The target is a DUF4358 domain-containing protein from Eubacteriales.

Target sequence: MKKIMGFVAALALSAAIFSGCQSSKDITIDVNALADDLKNSIEFVDTLSESKDSAFFDIYEIDDTDIKVKKNYVGSATSEEITVIEAVDQDAAKRVNEAVELHLADYIDQFQDYAPEQVPKLQNPVFMQKGKYVILCVSDDNDTAKETIEKYTNSATTG

Starting nanobody, numbered sequentially along the chain: QVQLVESGGGSVQPGESLRLSCQASGRGFKYYTMAWYRQAPGKQRELVARITKYGRTIYGDSAWGRFTISRDNTRNTVYLQMTSLNVEDTAVYYCNGIIENLENRADLDDYWGRGTQVTVSS

Backbone model:
């Protein structure tokens, strides 16, 4: 238990390398629209597939009562991933964020043995919590990921 | 892939205890969610206990308060300590392991042992 929390702290430091904001207010994000926009805007190496709900909750070890809406697209041969979650409230979002941090630590370990070339994108993901939303995008194109997410988190389109 | 081999089953009298073991061979045991299921004759297979890769435990109704699941990642082994056994606990007990399929991450790989018989008879 304590070692896992230590991993969470280490991933939190890695998440601090993001250019993501932690000062978000009461925003509303269309989870499915954002996830689909990320999937369509980034040139992923992999073909991303939506995971089954049971696989998602078992892999992340998230209590389904903490989640209001989620969308998860994962690569088949790479560490590429899109995960967009609306938690039921901000306390639930904190629990979800910690679970995603543990998941990233596990993936770094697993991919180091399986396909070490996939590890750098896991170590430098676009990962943030905005209010009751948790957003993760693991790709080779963090610039496009950030630009796409900003369309949904800055309370208005930039156009 | 992993191979799961159960041991520790046998015949006991009501009120006695048994400890089941499941030895996993293969790589990556620490990433598996491990479980014990059981199936009595004519009944559906049911969850007895589950322990996640992070050590969280979930118990089925039949096991509550009497059984304890644990794991030892250095020995690649999951255990089921069963106490206060009664006739209704007679079943084949199956070890189960679930892990994310890194070649198809939308799915899980699901592995089962062949089972070990537990018989509680008065």
């Amino acid at each position: 238990m304590k070692k896992i929390m230590g991993f969470v702290a280490a991933l939190a430091l890695s998440a601090a390398i993001f250019s993501g904001c932690q000062s978000s207010k009461d925003i509303t994000i269309d989870v499915n629209a954002l996830a689909d926009d990320l999937k369509n805007s980034i040139e992923f190496v992999d073909t991303l597939s939506e995971s089954k709900d049971s696989a998602f909750f078992d892999i992340y070890e998230i209590d389904d009562t903490d989640i209001k809406v989620k969308k998860n697209y994962v690569g088949s041969a790479t560490s590429e991933e899109i995960t967009v979650i609306e938690a039921v409230d901000q306390d639930a979002a904190k629990r979800v964020n910690e679970a995603v941090e543990l998941h990233l630590a596990d993936y770094i370990d697993q991919f180091q043995d399986y396909a070490p070339e996939q590890v750098p994108k896991l170590q430098n993901p676009v990962f943030m919590q905005k209010g009751k939303y948790v957003i993760l995008c693991v790709s080779d194109d963090n610039d496009t990921a950030k630009e796409t997410i900003e369309k949904y988190t800055n309370s208005a389109t930039t156009g | 892939q992993v191979q799961l081999v159960e041991s520790g089953g046998g015949s006991v009298q009501p009120g006695e205890s048994l400890r089941l073991s499941c030895q996993a061979s293969g790589r990556g045991f620490k990433y598996y969610t491990m479980a014990w299921y059981r199936q009595a004759p004519g009944k559906q297979r049911e969850l007895v206990a589950r322990i996640t890769k992070y050590g969280r435990t979930i118990y089925g109704d039949s096991a509550w308060g009497r059984f304890t699941i644990s794991r030892d990642n250095t020995r690649n082994t999951v255990y089921l300590q069963m106490t206060s056994l009664n006739v209704e606990d007679t079943a084949v007990y199956y070890c189960n392991g679930i892990i994310e399929n890194l070649e198809n991450r939308a799915d899980l790989d699901d592995y089962w042992g062949r089972g070990t018989q537990v018989t509680v008879s008065s």

Every structure and outcome here is computed, and none has been measured.

## Variant 1

What happens if the binder's CDR3 takes Glu103 to Asp and Ala106 to Gln?

Result: The pair comes out ahead in the prediction and becomes the current lead. Asp103 keeps its packing on target Tyr114 and adds a hydrogen bond to it. Gln106 rests against target Ser51 and Val74, which alanine only grazed. Either gain may offset binder Asp107's lost salt bridge to target Lys52.

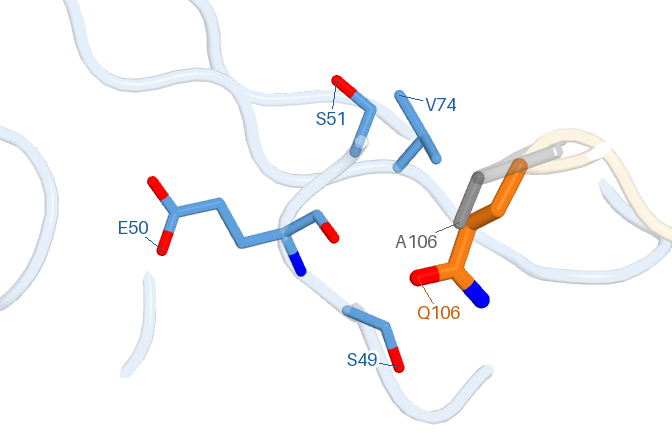
Ala106 to Gln near target Ser51 and Val74, with the old side chain gray, the new orange and target residues blue. Each close-up shows one of several predicted models, with close polar atoms joined by dashes; the text goes by what most predictions agree on, which may be fewer bonds.

## Variant 2

How do Ile99 to Pro and Asp103 to Glu fare in CDR3?

Result: The variant ranks far worse, with no reliable bound structure. Ile99 hardly reached the target, and Glu103 was present at the start, so proline distorting the loop is a plausible but untested cause.

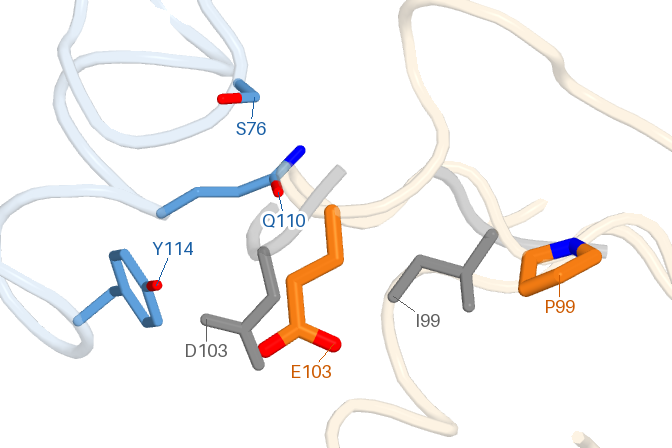
Asp103 to Glu and Ile99 to Pro, with target Ser76, Gln110 and Tyr114.

## Variant 3

What does Tyr54 to Asp do in CDR2?

Result: Predicted binding is much weaker. Tyrosine packed on target Glu61, Leu102 and Asp106 and hydrogen-bonded to the target backbone. Aspartate gives this up and puts a negative charge beside Glu61, where it is probably repelled.

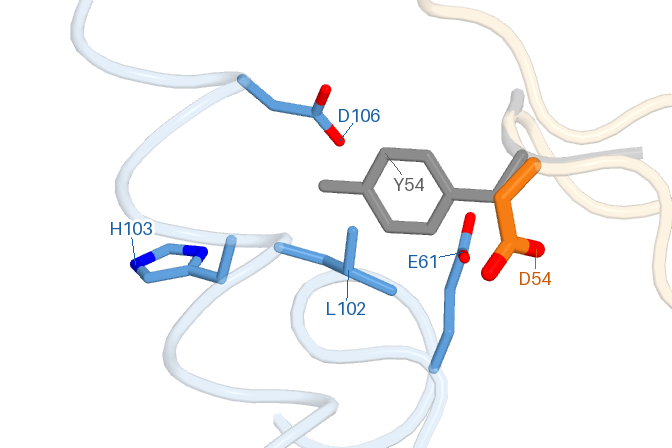
Tyr54 to Asp, with target Glu61, Leu102, His103 and Asp106.

## Variant 4

What follows from Glu100 to Phe, Leu102 to Val and Arg105 to His?

Result: The model finds this design far less likely to bind and cannot place it with confidence. All three CDR3 positions were engaged: Glu100 with target Ile59 and Tyr107, Leu102 with target Phe111 and Tyr114, and Arg105 with the target's Thr78 and Glu80 backbone and Glu81 side chain. No one mutation can be blamed.

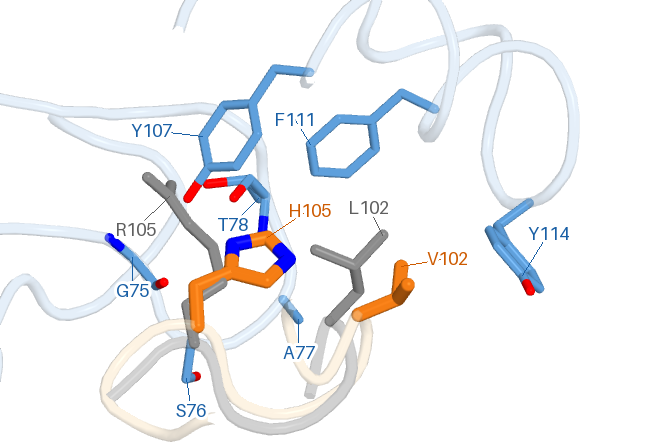
Arg105 to His and Leu102 to Val, with target Thr78, Tyr107, Phe111 and Tyr114.

## Variant 5

How does the binder respond to Tyr54 to Lys, Asn104 to Gly and Leu108 to Asp?

Result: It falls far behind in the prediction, again without a dependable complex. Leu108 lay against target Asp58 and Ile59, an awkward place for an acid, and glycine may loosen CDR3. Lysine's own effect remains unknown.

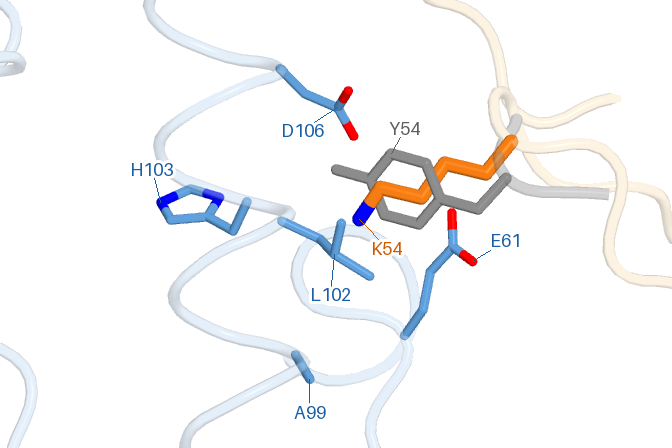
Tyr54 to Lys, with target Glu61, Leu102 and Asp106.

## Variant 6

What comes of Tyr54 to Arg, Arg56 to Lys and Gln106 to Ala?

Result: Predicted binding is about unchanged, and the current lead stays. Arg54 forms a salt bridge with target Asp106, but Lys56 loses arginine's hydrogen bond to the target's Glu61 backbone, and Ala106 withdraws from target Ser51 and Val74. Gains and losses may cancel.

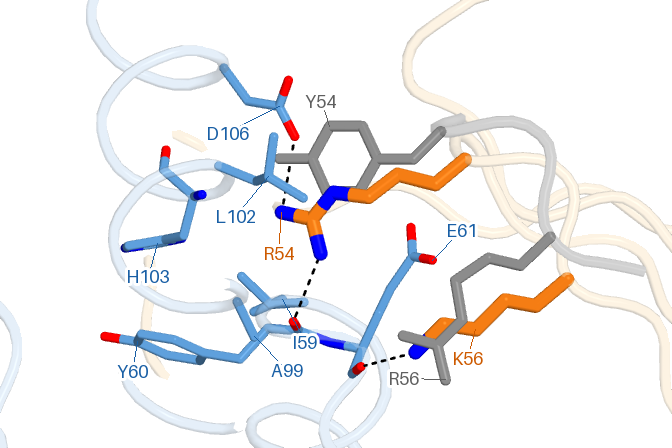
Tyr54 to Arg and Arg56 to Lys, with target Tyr60, Glu61 and Asp106.

## Variant 7

What about Tyr54 to Arg alone?

Result: It ranks better and becomes the current lead. Like tyrosine, arginine packs on target Glu61 and Leu102 and bonds to the target backbone, now at Tyr60 and Ala99. It also makes salt bridges with target Glu61 and Asp106, so a long, positive side chain appears to suit this acidic site. The other two mutations in Variant 6 evidently masked the benefit.

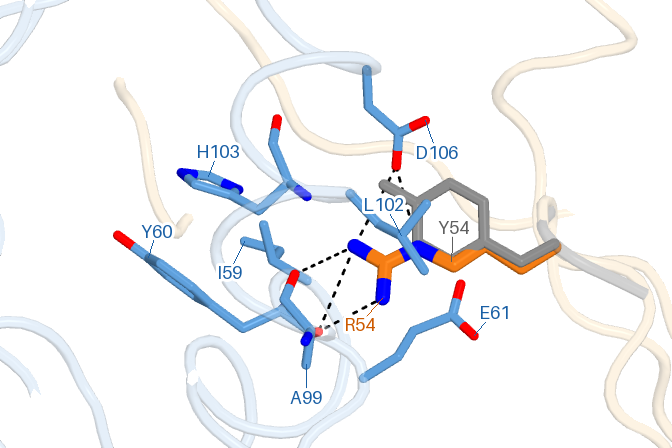
Tyr54 to Arg, with target Tyr60, Glu61, Ala99, Leu102 and Asp106.

## Variant 8

What is the effect of Tyr31 to Trp, Lys53 to Arg and Glu100 to Val, one in each CDR?

Result: The combination is predicted to be advantageous and is carried forward. Trp31 loses a hydrogen bond to target Asp109 but extends its packing to target Asp106. Arg53 adds a salt bridge to target Asp58. Val100 trades a hydrogen bond to target Tyr107 for a seat on target Ala55, Asp58 and Ile59, removing a negative charge from an acidic neighborhood. The credit cannot be divided.

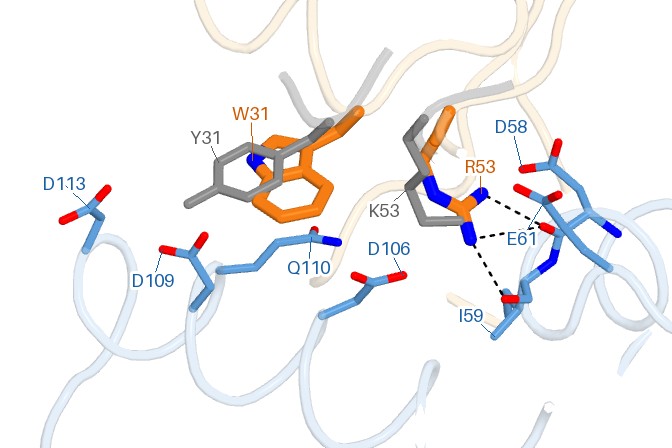
Lys53 to Arg and Tyr31 to Trp, with target Asp58, Glu61, Asp106 and Asp109.

## Variant 9

How do Val100 to Thr, Asp103 to Tyr and Leu108 to Met compare?

Result: Together they rank far worse. Thr100 hydrogen-bonds to target Asp58 but no longer packs on it or on Ala55. Tyr103 reaches target Ala77, and Met108 spreads from target Ser54 onto Ala55 and Asp58. A polar group at position 100 may be costly, but the contacts do not explain so large a drop.

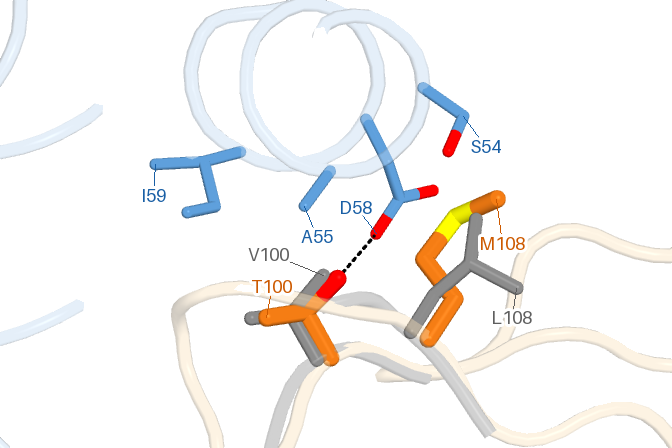
Val100 to Thr and Leu108 to Met, with target Ser54, Ala55, Asp58 and Ile59.

## Variant 10

What happens with Val100 to Leu and Asp103 to Asn?

Result: Predicted binding is weaker. Leucine keeps target Ala55 and Ile59 but loses Asp58, while Asn103, like aspartate, only brushes the target. Valine's compact shape may fit better, although the lost charge at 103 could also matter.

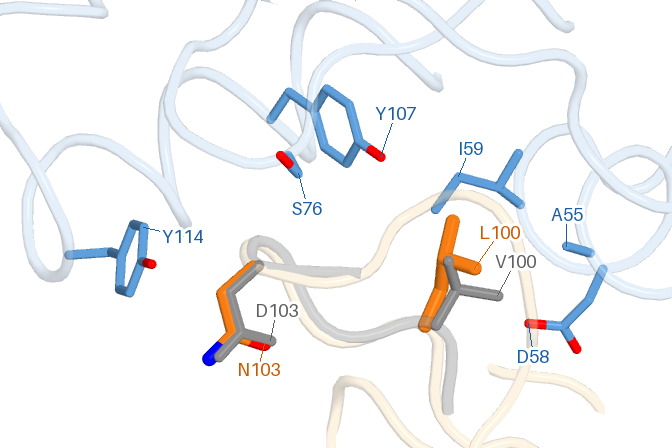
Val100 to Leu and Asp103 to Asn, with target Ala55, Asp58, Ile59 and Tyr114.

## Variant 11

What does Lys30 to Arg do in CDR1?

Result: The mutation is predicted to be tolerated, without displacing the current lead. Lysine's salt bridge to target Asp109 fades to a glancing contact with arginine, suggesting that this pairing contributes little.

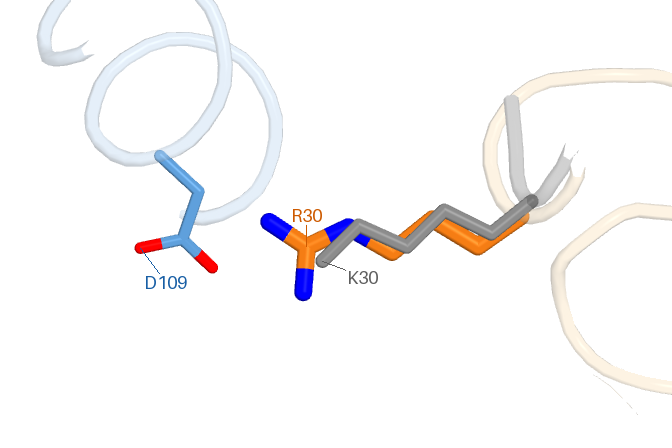
Lys30 to Arg, with target Asp109.

## Variant 12

And if Lys30 to Arg comes with Arg53 to Lys and Asp110 to Glu?

Result: This design is more likely to bind, by the model, and becomes the current lead. Arg30 now keeps the salt bridge to target Asp109. Lys53 retains its bonds to the target's Asp58 and Ile59 backbone and its salt bridge to Glu61, but drops those to Asp58 and Asp106. Binder position 110 has no stable contact either way, and binder Arg105 loses target Glu81. These contacts leave the gain unexplained.

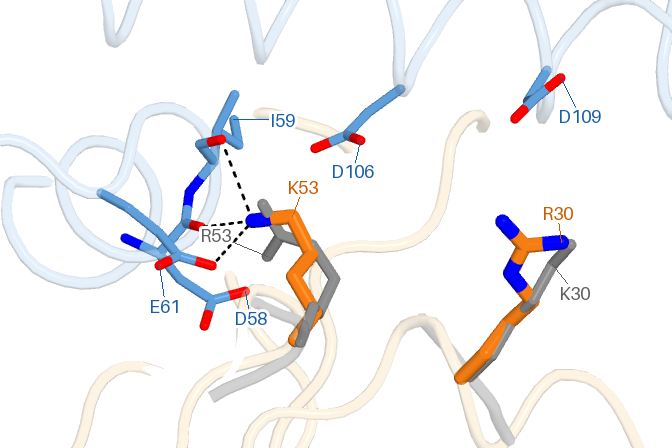
Arg53 to Lys and Lys30 to Arg, with target Asp58, Glu61, Asp106 and Asp109.

## Variant 13

How does Arg105 to Leu fare in CDR3?

Result: It comes out behind in the prediction. Leucine still packs on target Val74, Gly75 and Tyr107 and adds Phe111, but cannot supply arginine's hydrogen bonds to the target's Thr78 and Glu80 backbone. Hydrophobic contact alone seems insufficient here.

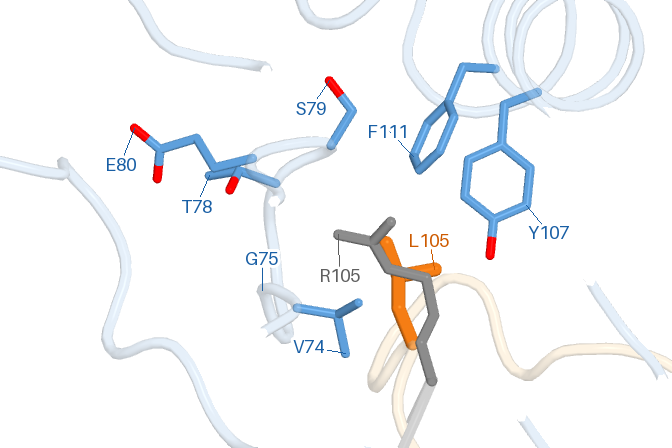
Arg105 to Leu, with target Val74, Thr78, Glu80, Tyr107 and Phe111.

## Variant 14

What follows from Thr33 to Met, Arg54 to Asn and Arg105 to Pro?

Result: The set is predicted to be highly damaging. Met33 replaces a hydrogen bond to target Asp58 with packing. Asn54 hydrogen-bonds to target Glu61 and Asp106 but loses the salt bridge to Asp106 and the packing on target Leu102. Pro105 forfeits arginine's bonds to the target backbone. Each loss could contribute.

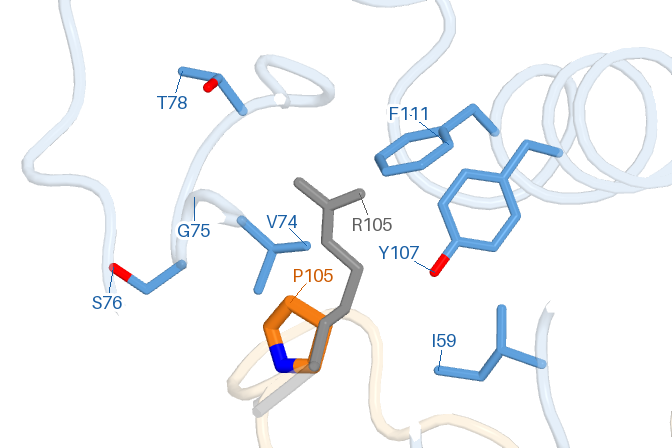
Arg105 to Pro, with target Val74, Gly75, Ser76 and Thr78.

## Variant 15

What about Arg105 to Tyr?

Result: It ranks far worse. The ring packs on target Val74, Thr78 and Phe111 but makes none of arginine's backbone hydrogen bonds. As in Variant 13, binder Val100 loses target Ala55 and Asp58, and binder Leu102 loses target Tyr107, suggesting that Arg105 also holds CDR3 in place.

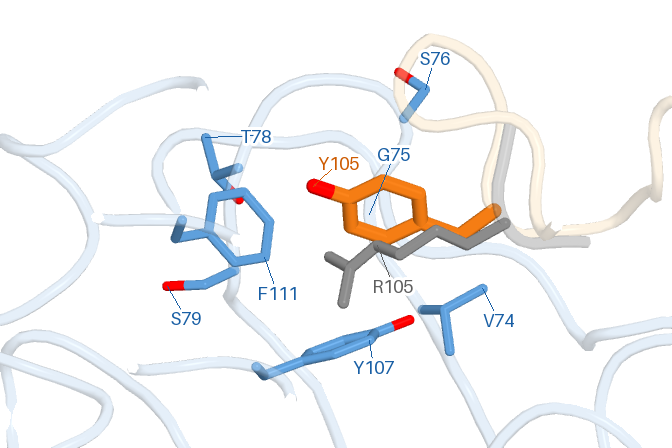
Arg105 to Tyr, with target Val74, Thr78, Tyr107 and Phe111.

## Variant 16

What does Arg56 to Lys do by itself in CDR2?

Result: The design comes out level in the prediction, so Arg56 stays. A salt bridge to target Glu61 becomes a hydrogen bond to its backbone, and either basic residue seems adequate.

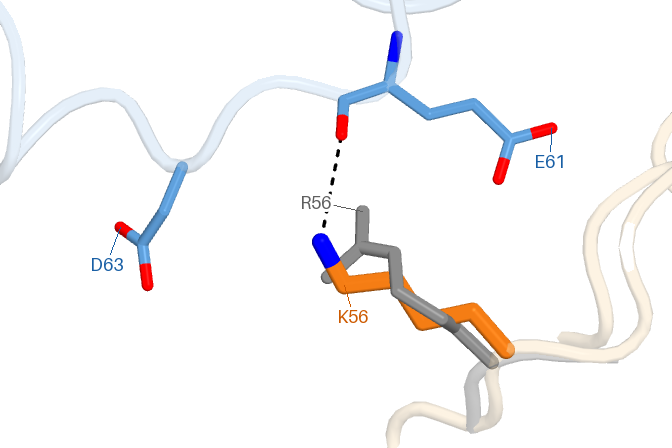
Arg56 to Lys, with target Glu61 and Asp63.

## What the target wants

The best design is Variant 12, which ranks far better than the start and has a confidently predicted interface. It carries Arg30, Trp31, Arg54, Val100, Asp103, Gln106 and Glu110.

Final sequence: QVQLVESGGGSVQPGESLRLSCQASGRGFRWYTMAWYRQAPGKQRELVARITKRGRTIYGDSAWGRFTISRDNTRNTVYLQMTSLNVEDTAVYYCNGIIVNLDNRQDLDEYWGRGTQVTVSS

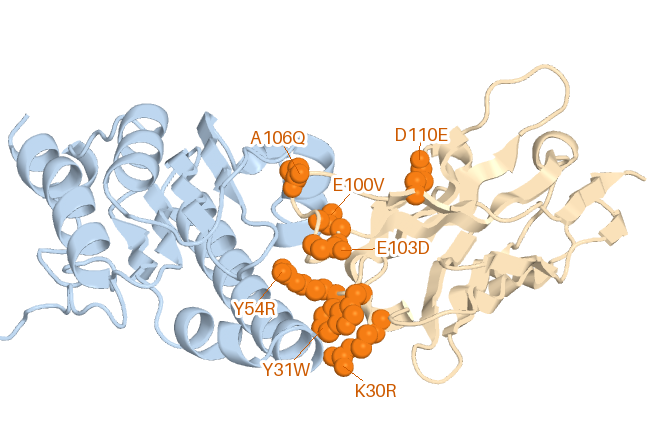
The final complex, with the target pale blue, the binder pale orange and side chains that differ from the start as orange spheres.

The predictions favor a basic CDR2 facing the target's Asp58, Glu61 and Asp106. Arginine at binder position 54 has the clearest support, while lysine or arginine serves at 53 and 56. In CDR3 they favor arginine at 105, long enough to pack on target Val74 and Tyr107 while bonding to the backbone of Gly75, Thr78 and Glu80.

With evidence only from combined mutations, they also favor compact, nonpolar Val100 on target Ala55 and Ile59, Leu102 among target Tyr107, Phe111 and Tyr114, and Trp31 across target Asp106, Asp109 and Gln110.

They argue against aspartate at binder position 54 and leucine or tyrosine at 105. Proline in CDR3 and an acid at 108 also look risky, though neither was tried alone.